The starting design is a 78-residue minibinder that lays a three-stranded sheet against its target, a nuclear transport factor 2 family protein from Virgibacillus.

Target sequence: MNRKQAYDFLTEVYQEILVAMRIEKIPYYFSKNYIQTTDGVSSNITEFTNHISALNEVVNSISISPFYDFLFDEKKQTVTLRYTVAVDKIDGNTGEIEVIAIFELSDNLILRCNEQSCPLNQDEELKQLAKINY

Starting binder: MREMSAAAVERLIEEKGPRLTVAEVAAAYRVIAREGNAELRRLGDSLYVEVRAGQNLFARRVRGADLEEFLERLRRAQ

The two are predicted to dock like this:
């Protein structure tokens, strides 16, 4: 991918998988060999899919800010990006998380993601939501 | 009174994100659905309401009493 293609691709991934929670589309965007590392905890494609399913049961709505630090290495097909996640939970609580993530792309799919999260309101529950059902 | 414009819906989504009330979700859905950029998707006994305003996708799962309120607001506005 070039930079514009990578930006549009990752925007679509977040919109379809995280915001719209179209779990059936995960194989269209992620390699079957996908590994996600979130705050030092790694998961494969099956565990990742279970995480998204579990998230759907405890949140009403998720929104994603525009990517405000989008860095692309076209040769390595590697993206670094930052963004804010805002969440409305079924218990009526809301919260915000800042995320920095590195994506490795291969064959126009996401092969790996390594990310760190920071709750903006010191909400430990919100940080645990990012790790639910691993 | 006046219905929100599509641009006003976009600003509302940008400002409130997931904190839109059920009334705001219903109003946003009605405005954007006329442009063909909104969708209702059934998920068990709930609905997933999707609204694309500009480059922003807003989505909310409405269930229980919120689902009843959402549907009533859509019905009355017709």
């Amino acid at each position: 991918m070039n930079r514009k293609q990578a930006y549009d691709f990752l925007t679509e991934v977040y919109q379809e998988i995280l915001v719209a929670m179209r779990i059936e589309k995960i194989p269209y965007y992620f390699s079957k060999n996908y590994i996600q590392t979130t705050d030092g905890v790694s998961s494969n494609i099956t565990e990742f899919t279970n995480h998204i399913s579990a998230l759907n049961e405890v949140v009403n709505s998720i929104s994603i800010s525009p990517f405000y630090d989008f860095l692309f290495d076209e040769k390595k097909q590697t993206v670094t990006l930052r963004y804010t996640v805002a969440v409305d939970k079924i218990d009526g609580n809301t919260g915000e998380i800042e995320v920095i993530a590195i994506f490795e792309l291969s064959d126009n799919l996401i092969l790996r993601c390594n990310e760190q999260s920071c709750p903006l309101n010191q909400d430990e529950e919100l940080k645990q939501l990012a790790k639910i059902n691993y | 009174m006046r219905e929100m414009s599509a641009a006003a819906v976009e600003r509302l989504i940008e400002e409130k994100g997931p904190r839109l009330t059920v009334a705001e979700v219903a109003a946003a859905y009605r405005v954007i659905a006329r442009e063909g950029n909104a969708e209702l998707r059934r998920l068990g006994d709930s609905l997933y309401v999707e609204v694309r305003a500009g480059q922003n996708l807003f989505a909310r799962r409405v269930r229980g009493a919120d689902l009843e309120e959402f549907l009533e607001r859509l019905r009355r506005a017709q």

The binder's third strand runs beside the target's Asn60 and Ser61, while its first and second strands face the target's Val19 to Arg22. In a binder loop, Pro18 rests on target Ser61, Ala86, Val87 and Asp88.

All structures and binding outcomes here are computed, not measured. Each step mutates the baseline, the best binder so far, and its mutations carry forward only if it becomes the new baseline.

## Step 1: L43Q and R60M

Binder Leu43 grazes target Asn56, while Arg60 lies against target Asn60 and Ser61 and forms a salt bridge with Asp88. The pair is expected to reduce affinity. The binder shifts, with Gln43 hydrogen-bonding to the target's Ala20 backbone and Met60 meeting target Ser63. Binder Pro18 leaves target Ser61, Val87 and Asp88 for Ser63 and Ile64, a displacement that may explain the loss.

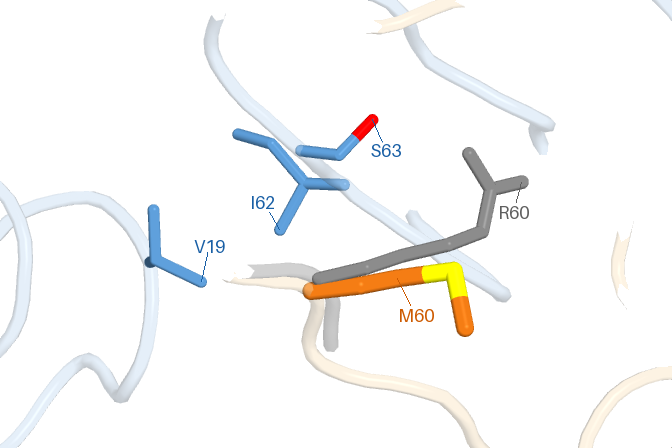
R60M (old side chain gray, new orange) near target Val19, Ile62 and Ser63 (blue), with the old binder laid onto the new pose. In every panel, a dashed line is a polar contact in that particular model; some don't hold up in repeat predictions, and the text doesn't count them.

## Step 2: R19L and E50Y

Binder Arg19 touches target Thr94 and pairs with Glu96, while Glu50 pairs with target Arg22. These mutations are predicted to destabilize the complex severely. No reliable pose emerges. Both remove a charged partner, but their effects cannot be separated.

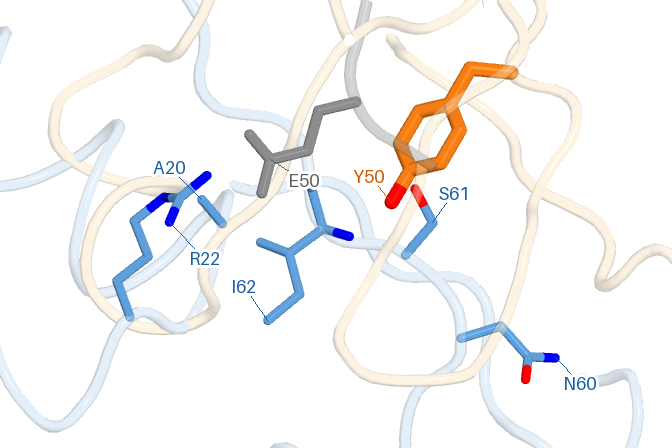
E50Y near target Ala20, Arg22 and Asn60 to Ile62, with the variant laid onto the earlier pose.

## Step 3: E39V and E50D

Both binder glutamates form salt bridges with target Arg22. A large drop in affinity is expected, and the binder cannot be placed with confidence. Valine has no charge and aspartate has less reach, so Arg22 may be left poorly matched.

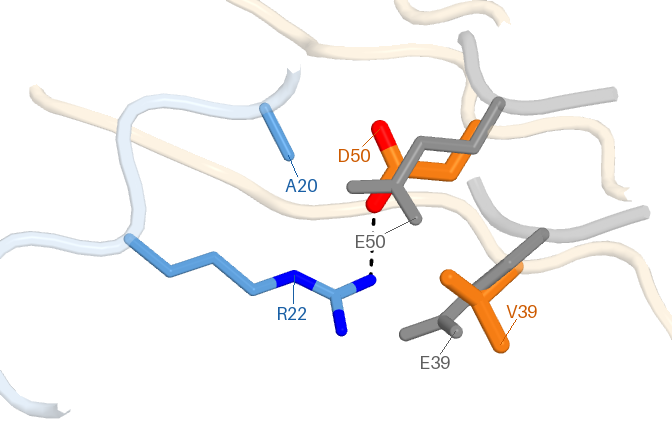
E50D and E39V beside target Ala20 and Arg22.

## Step 4: G17Y and E50L

Binder Gly17 brushes target Ser63, and Glu50 pairs with target Arg22. The change is predicted to destabilize the complex greatly, leaving the pose uncertain. Tyrosine could strain the loop, or leucine could sit badly beside the charged Arg22.

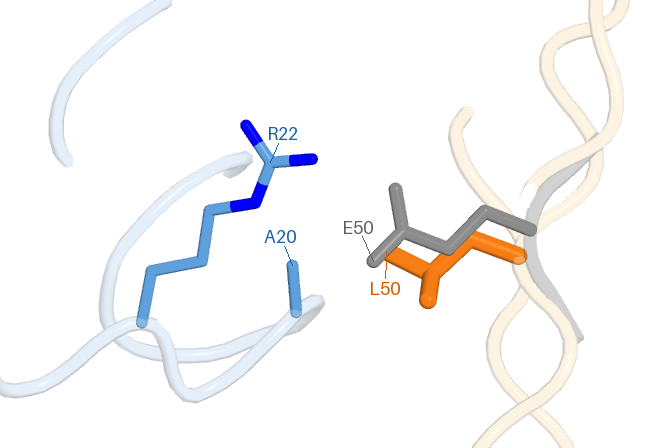
E50L beside target Ala20 and Arg22.

## Step 5: Y48K and Q55D

Binder Tyr48 hydrogen-bonds to the target's Val19 backbone and covers Ala20 and Met21, while Gln55 bonds through its backbone to target Gln15. Together the mutations are expected to enhance affinity greatly, giving a new baseline. Lys48 hydrogen-bonds to the target's Ala20 backbone and to Asn56, and Asp55 keeps the Gln15 bond. A flexible amine plausibly suits these oxygen atoms, though the aspartate may also contribute.

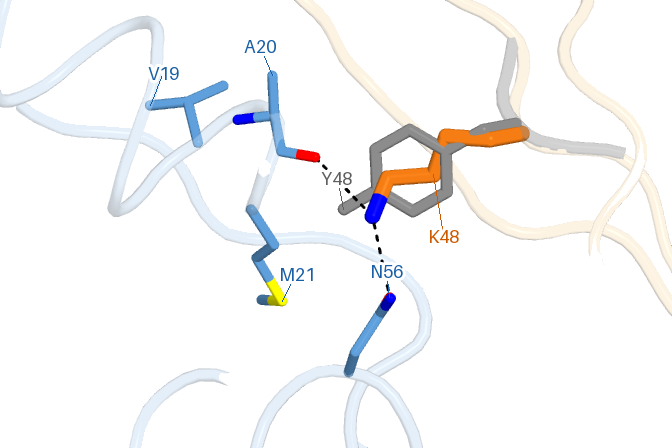
Y48K among target Val19, Ala20, Met21 and Asn56.

## Step 6: R52Q and R60Y

Binder Arg52 pairs with target Glu16, and Arg60 with target Asp88. Replacing both is expected to reduce affinity sharply. No dependable pose remains. Losing both charges together, or fitting a rigid ring beside the target's strand, could be responsible.

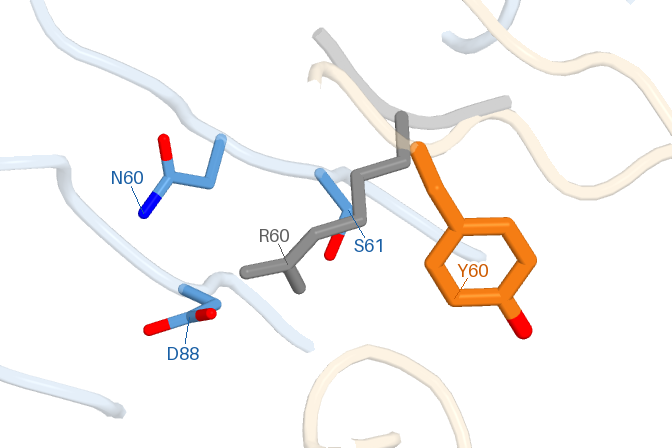
R60Y near target Asn60, Ser61 and Asp88.

## Step 7: A59I and R61K

Binder Ala59 touches target Val19 and bonds through its backbone to Ser61. Binder Arg61 pairs with target Glu57 and hydrogen-bonds to the backbones of Asn56 and Asn60. The pair is predicted to destabilize the complex badly, with no clear placement. Isoleucine may crowd the adjoining strands, and lysine may not reproduce arginine's bonds.

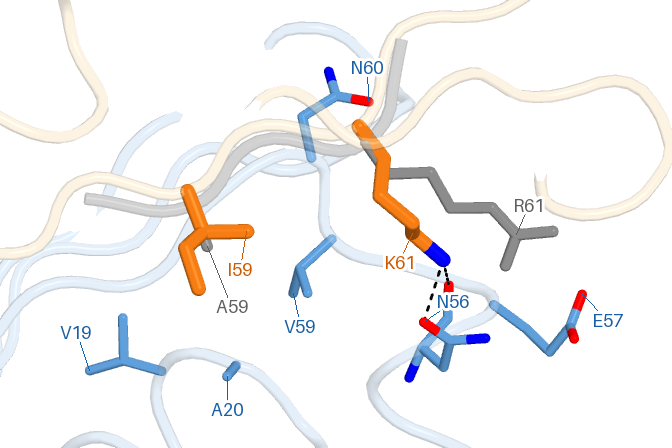
A59I and R61K near target Val19, Ala20, Asn56, Glu57, Val59 and Asn60.

## Step 8: E39Y and N56A

Binder Glu39 pairs with target Arg22, whereas the binder's Asn56 has no lasting contact. These mutations are expected to reduce affinity substantially. Neither new residue engages the target, and binder Lys48 loses its bond to target Ala20. Losing a polar partner for Arg22 is a likely contributor.

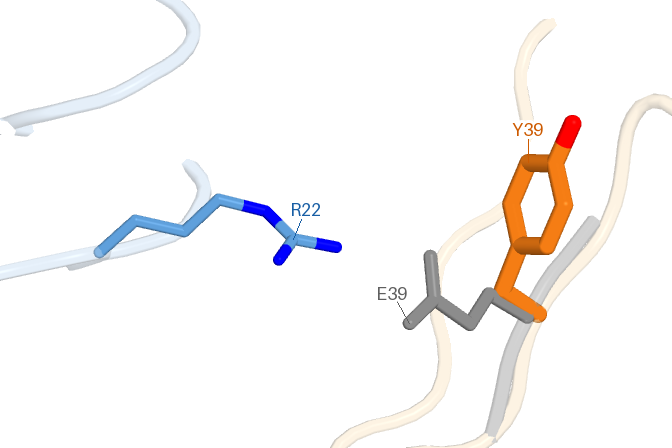
E39Y near target Arg22.

## Step 9: E39W and F58H

Binder Glu39 holds target Arg22, and Phe58 skims target Ser61. Strong destabilization of the complex is predicted, and the pose is unresolved. Tryptophan cannot replace the salt bridge, while histidine might disturb the binder's own sheet.

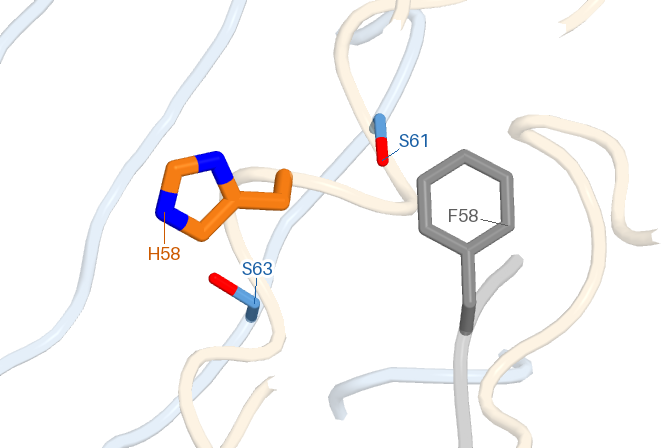
F58H near target Ser61 and Ser63, with the variant laid onto the earlier pose.

## Step 10: L43Q and N56Y

Binder Leu43 only grazes target Asn56, and the binder's own Asn56 has no stable partner. This combination is predicted to stabilize the complex and becomes the baseline. Gln43 hydrogen-bonds to target Asn56, while Tyr56 lightly touches target Gln15. An amide suits that asparagine, but L43Q bonded elsewhere in step 1, so any benefit probably depends on its surroundings.

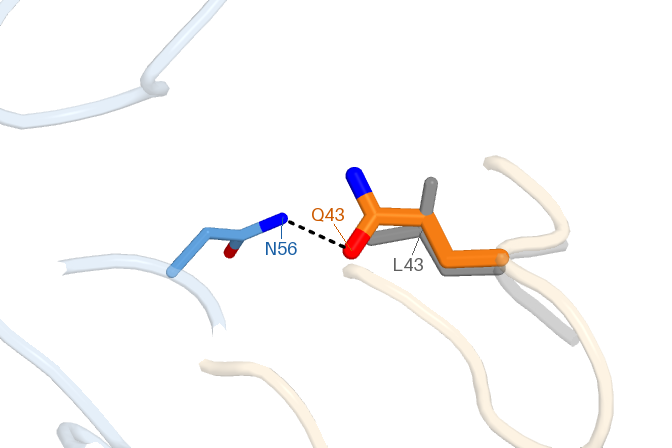
L43Q beside target Asn56.

## Step 11: R41K and R61K

Binder Arg41 bonds to the target's Ala20 backbone and lies against Arg22, while Arg61 engages target Asn56, Glu57 and Asn60. The lysines are expected to reduce affinity markedly. Lys41 makes no lasting contact, Lys61 misses Glu57, and binder Gln43 and Lys48 both release target Asn56. Charge alone seems insufficient without arginine's reach and broad hydrogen-bonding tip.

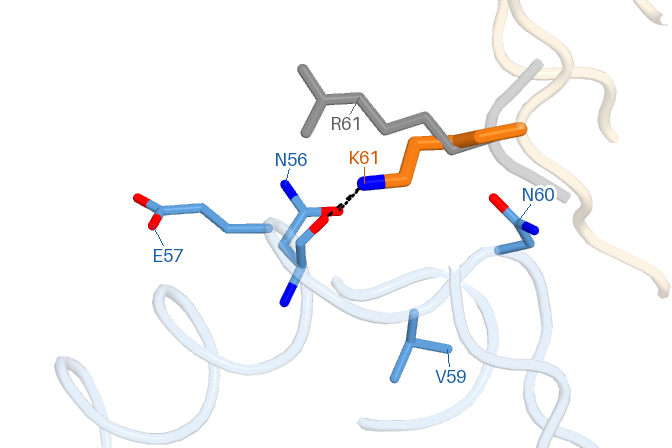
R61K near target Asn56, Glu57, Val59 and Asn60.

## Step 12: G17L and R61N

Binder Gly17 is just within reach of target Ser63, and Arg61 pairs with target Glu57. The mutations are predicted to destabilize the complex considerably. Leu17 presses on Ser63, and Asn61 bonds to target Asn56, Val59 and Asn60. However, the salt bridge disappears and binder Pro18 and Arg60 leave target Ser61, which may outweigh the gains.

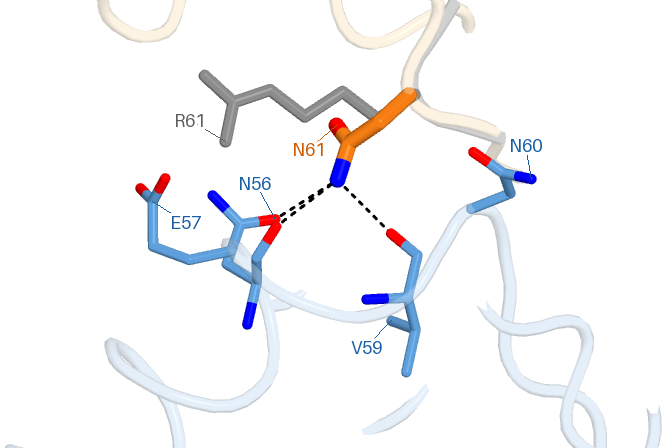
R61N near target Asn56, Glu57, Val59 and Asn60.

## Step 13: R19K and E39Q

Binder Arg19 now rests on target Thr94, and Glu39 pairs with target Arg22. Affinity is expected to stay about the same, so the baseline stands. Lys19 keeps the Thr94 contact, and Gln39 hydrogen-bonds to Arg22. A polar side chain of glutamate's length apparently serves here even without a charge.

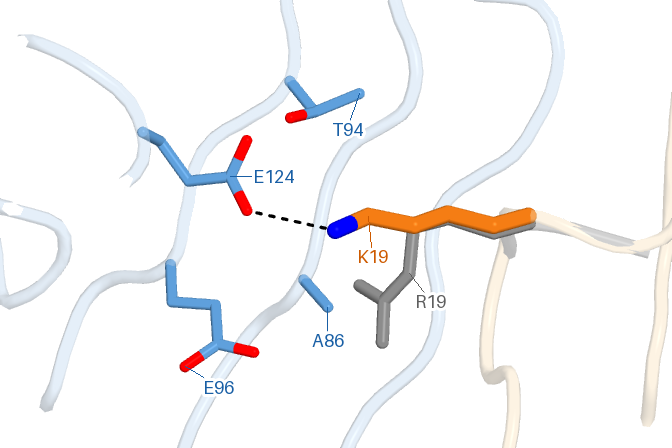
R19K near target Ala86, Thr94, Glu96 and Glu124.

## Step 14: R19E and K48L

Binder Arg19 touches target Thr94, while Lys48 bonds to target Ala20 and Asn56. This step is expected to reduce affinity greatly. Glu19 hardly reaches Thr94, and Leu48 touches Ala20 without bonding to it. The binder shifts, breaking its Ala59 bond to target Ser61 and its Arg60 bridge to target Asp88. Both the missing amine and the added acid near acidic target residues are plausible causes.

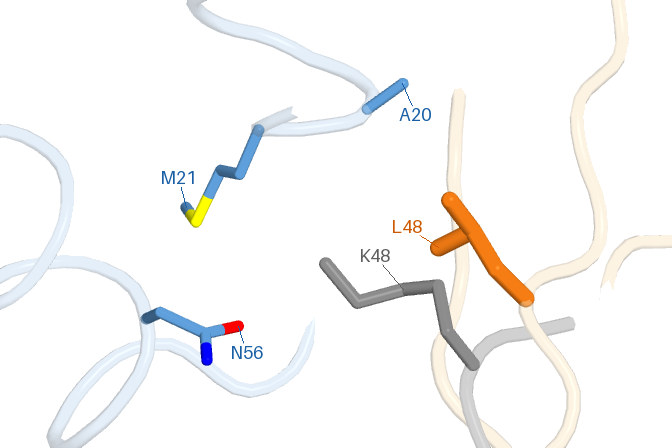
K48L near target Ala20, Met21 and Asn56.

## Step 15: Y56F and L57D

Binder Tyr56 brushes target Gln15, and Leu57 sits on target Gln15 and Val19. The complex is predicted to be much less stable. Phe56 meets target Ser65 and Pro66, and Asp57 gains a backbone bond to target Ile64, but binder Lys48 and Arg52 release target Asn56 and Glu16, respectively. Holding a carboxylate against the nonpolar Val19 is probably costly.

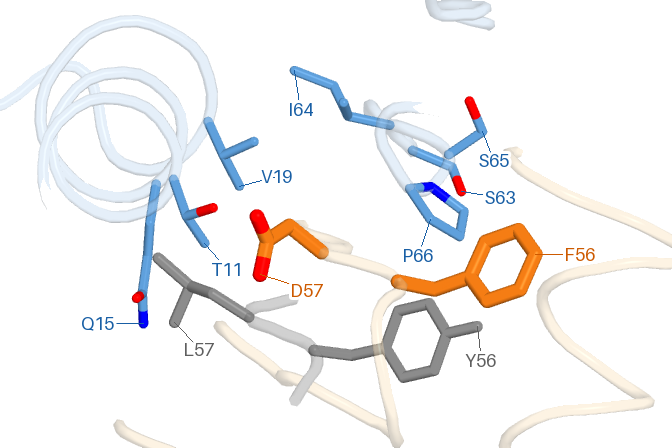
L57D and Y56F near target Thr11, Gln15, Val19 and Ser63 to Pro66.

## Step 16: Q43L and R60K

Binder Gln43 bonds to target Asn56, while Arg60 contacts target Asn60, Ser61 and Asp88. These mutations are expected to reduce affinity. Leu43 gives up the hydrogen bond, and binder Arg63 also releases target Asn56. Lys60 keeps the Asp88 bridge, so weaker bonding around Asn56 may be the larger cost.

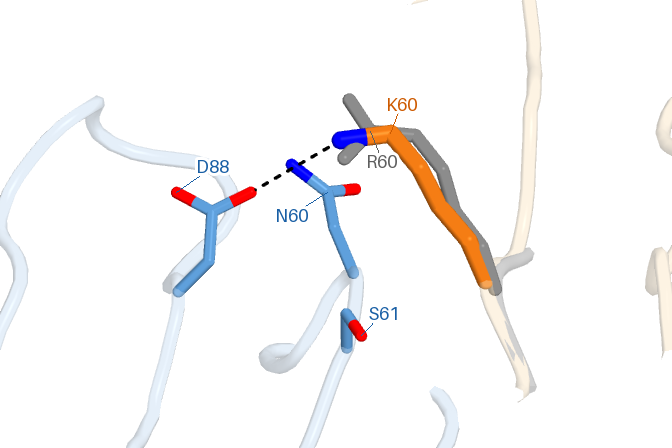
R60K near target Asn60, Ser61 and Asp88.

## Step 17: A59P and R60K

Binder Ala59 touches target Val19 and bonds through its backbone to Ser61, while Arg60 pairs with target Asp88. The change is predicted to destabilize the complex severely, and no trustworthy pose results. Proline lacks a backbone NH and fits strands poorly, making it the likelier cause, since R60K retained a pose in step 16.

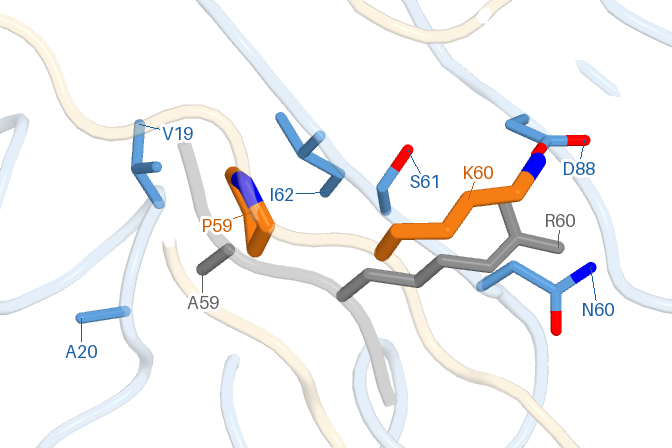
A59P and R60K near target Val19, Ala20, Asn60 to Ile62, and Asp88.

## Step 18: R19T and R61Q

Binder Arg19 lies on target Thr94, and Arg61 engages target Asn56, Glu57 and Asn60. Reduced affinity is expected. Thr19 scarcely touches Thr94, and Gln61 keeps bonds to both asparagines but loses Glu57. Binder Lys48 and Arg63 also lose bonds to the target's backbone, suggesting a looser polar network.

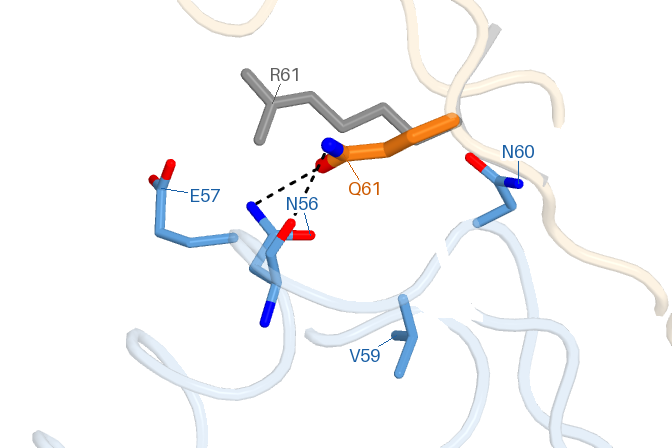
R61Q near target Asn56, Glu57, Val59 and Asn60.

## Step 19: E50N and R60M

Binder Glu50 pairs with target Arg22, while Arg60 touches target Asn60 and Ser61 and pairs with Asp88. The mutations are expected to enhance affinity, setting a new baseline. Asn50 settles on target Ala20 and Met60 on target Ser61, while binder Pro18 gains a backbone bond to Ser61 and contact with Ile62. Closer packing may offset the loss of both salt bridges and of binder Arg52's bridge to target Glu16. R60M fared differently in step 1, so neither mutation earns sole credit.

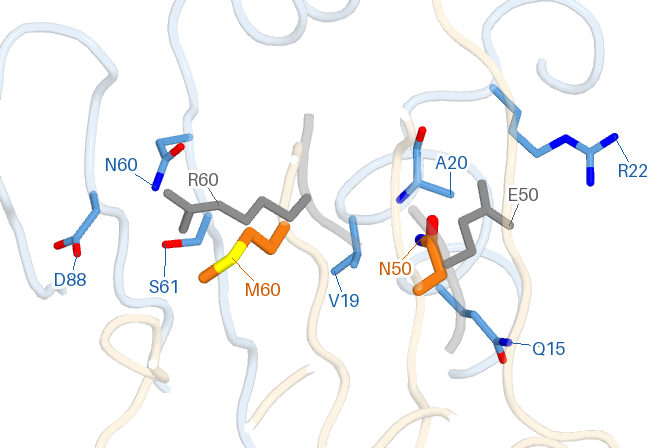
R60M and E50N near target Gln15, Val19, Ala20, Arg22, Asn60, Ser61 and Asp88.

## What the target favors

The best design comes from step 19 and carries L43Q, Y48K, E50N, Q55D, N56Y and R60M. Its interface is confidently modelled, and it is predicted to be far more stable in complex than the starting design.

Final binder: MREMSAAAVERLIEEKGPRLTVAEVAAAYRVIAREGNAELRRQGDSLKVNVRAGDYLFAMRVRGADLEEFLERLRRAQ

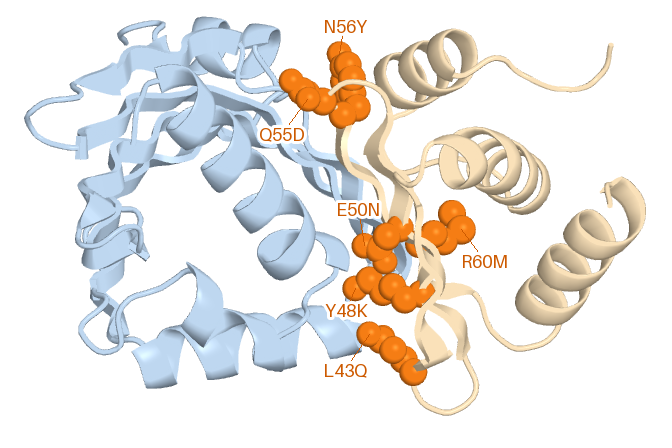
The final complex, with the target pale blue, the binder pale orange and side chains that differ from the start as orange spheres.

The predictions favor a binder that extends the target's sheet, with binder Leu57, Ala59 and Arg61 pairing backbone to backbone with target Ile64, Ile62 and Asn60. Position 57 suits a nonpolar side chain against target Tyr14, Val19 and Ile64, and position 59 a small one. Binder Pro18 fits against target Ser61, Ile62 and Ala86 to Asp88, while Tyr56 covers target Ser65 and Pro66.

Around target Ala20 and Asn56, they favor long hydrogen-bond donors: binder Arg41, Lys48 and Arg61. Every variant replacing Arg61 fares worse, although its Glu57 salt bridge is absent from the final model. Gln43 may help, but likewise shows no final contact. Target Arg22 suits glutamate or glutamine at binder position 39, and position 19 suits arginine or lysine. Positions 50 and 60 can give up their charges together, as asparagine and methionine.

The predictions argue against bulk at binder positions 17 and 59, proline in the pairing strand, aspartate at 57, and nonpolar or aromatic replacements at 39, 48 and 50. Because every step changes a pair of residues, these single-position preferences remain inferences.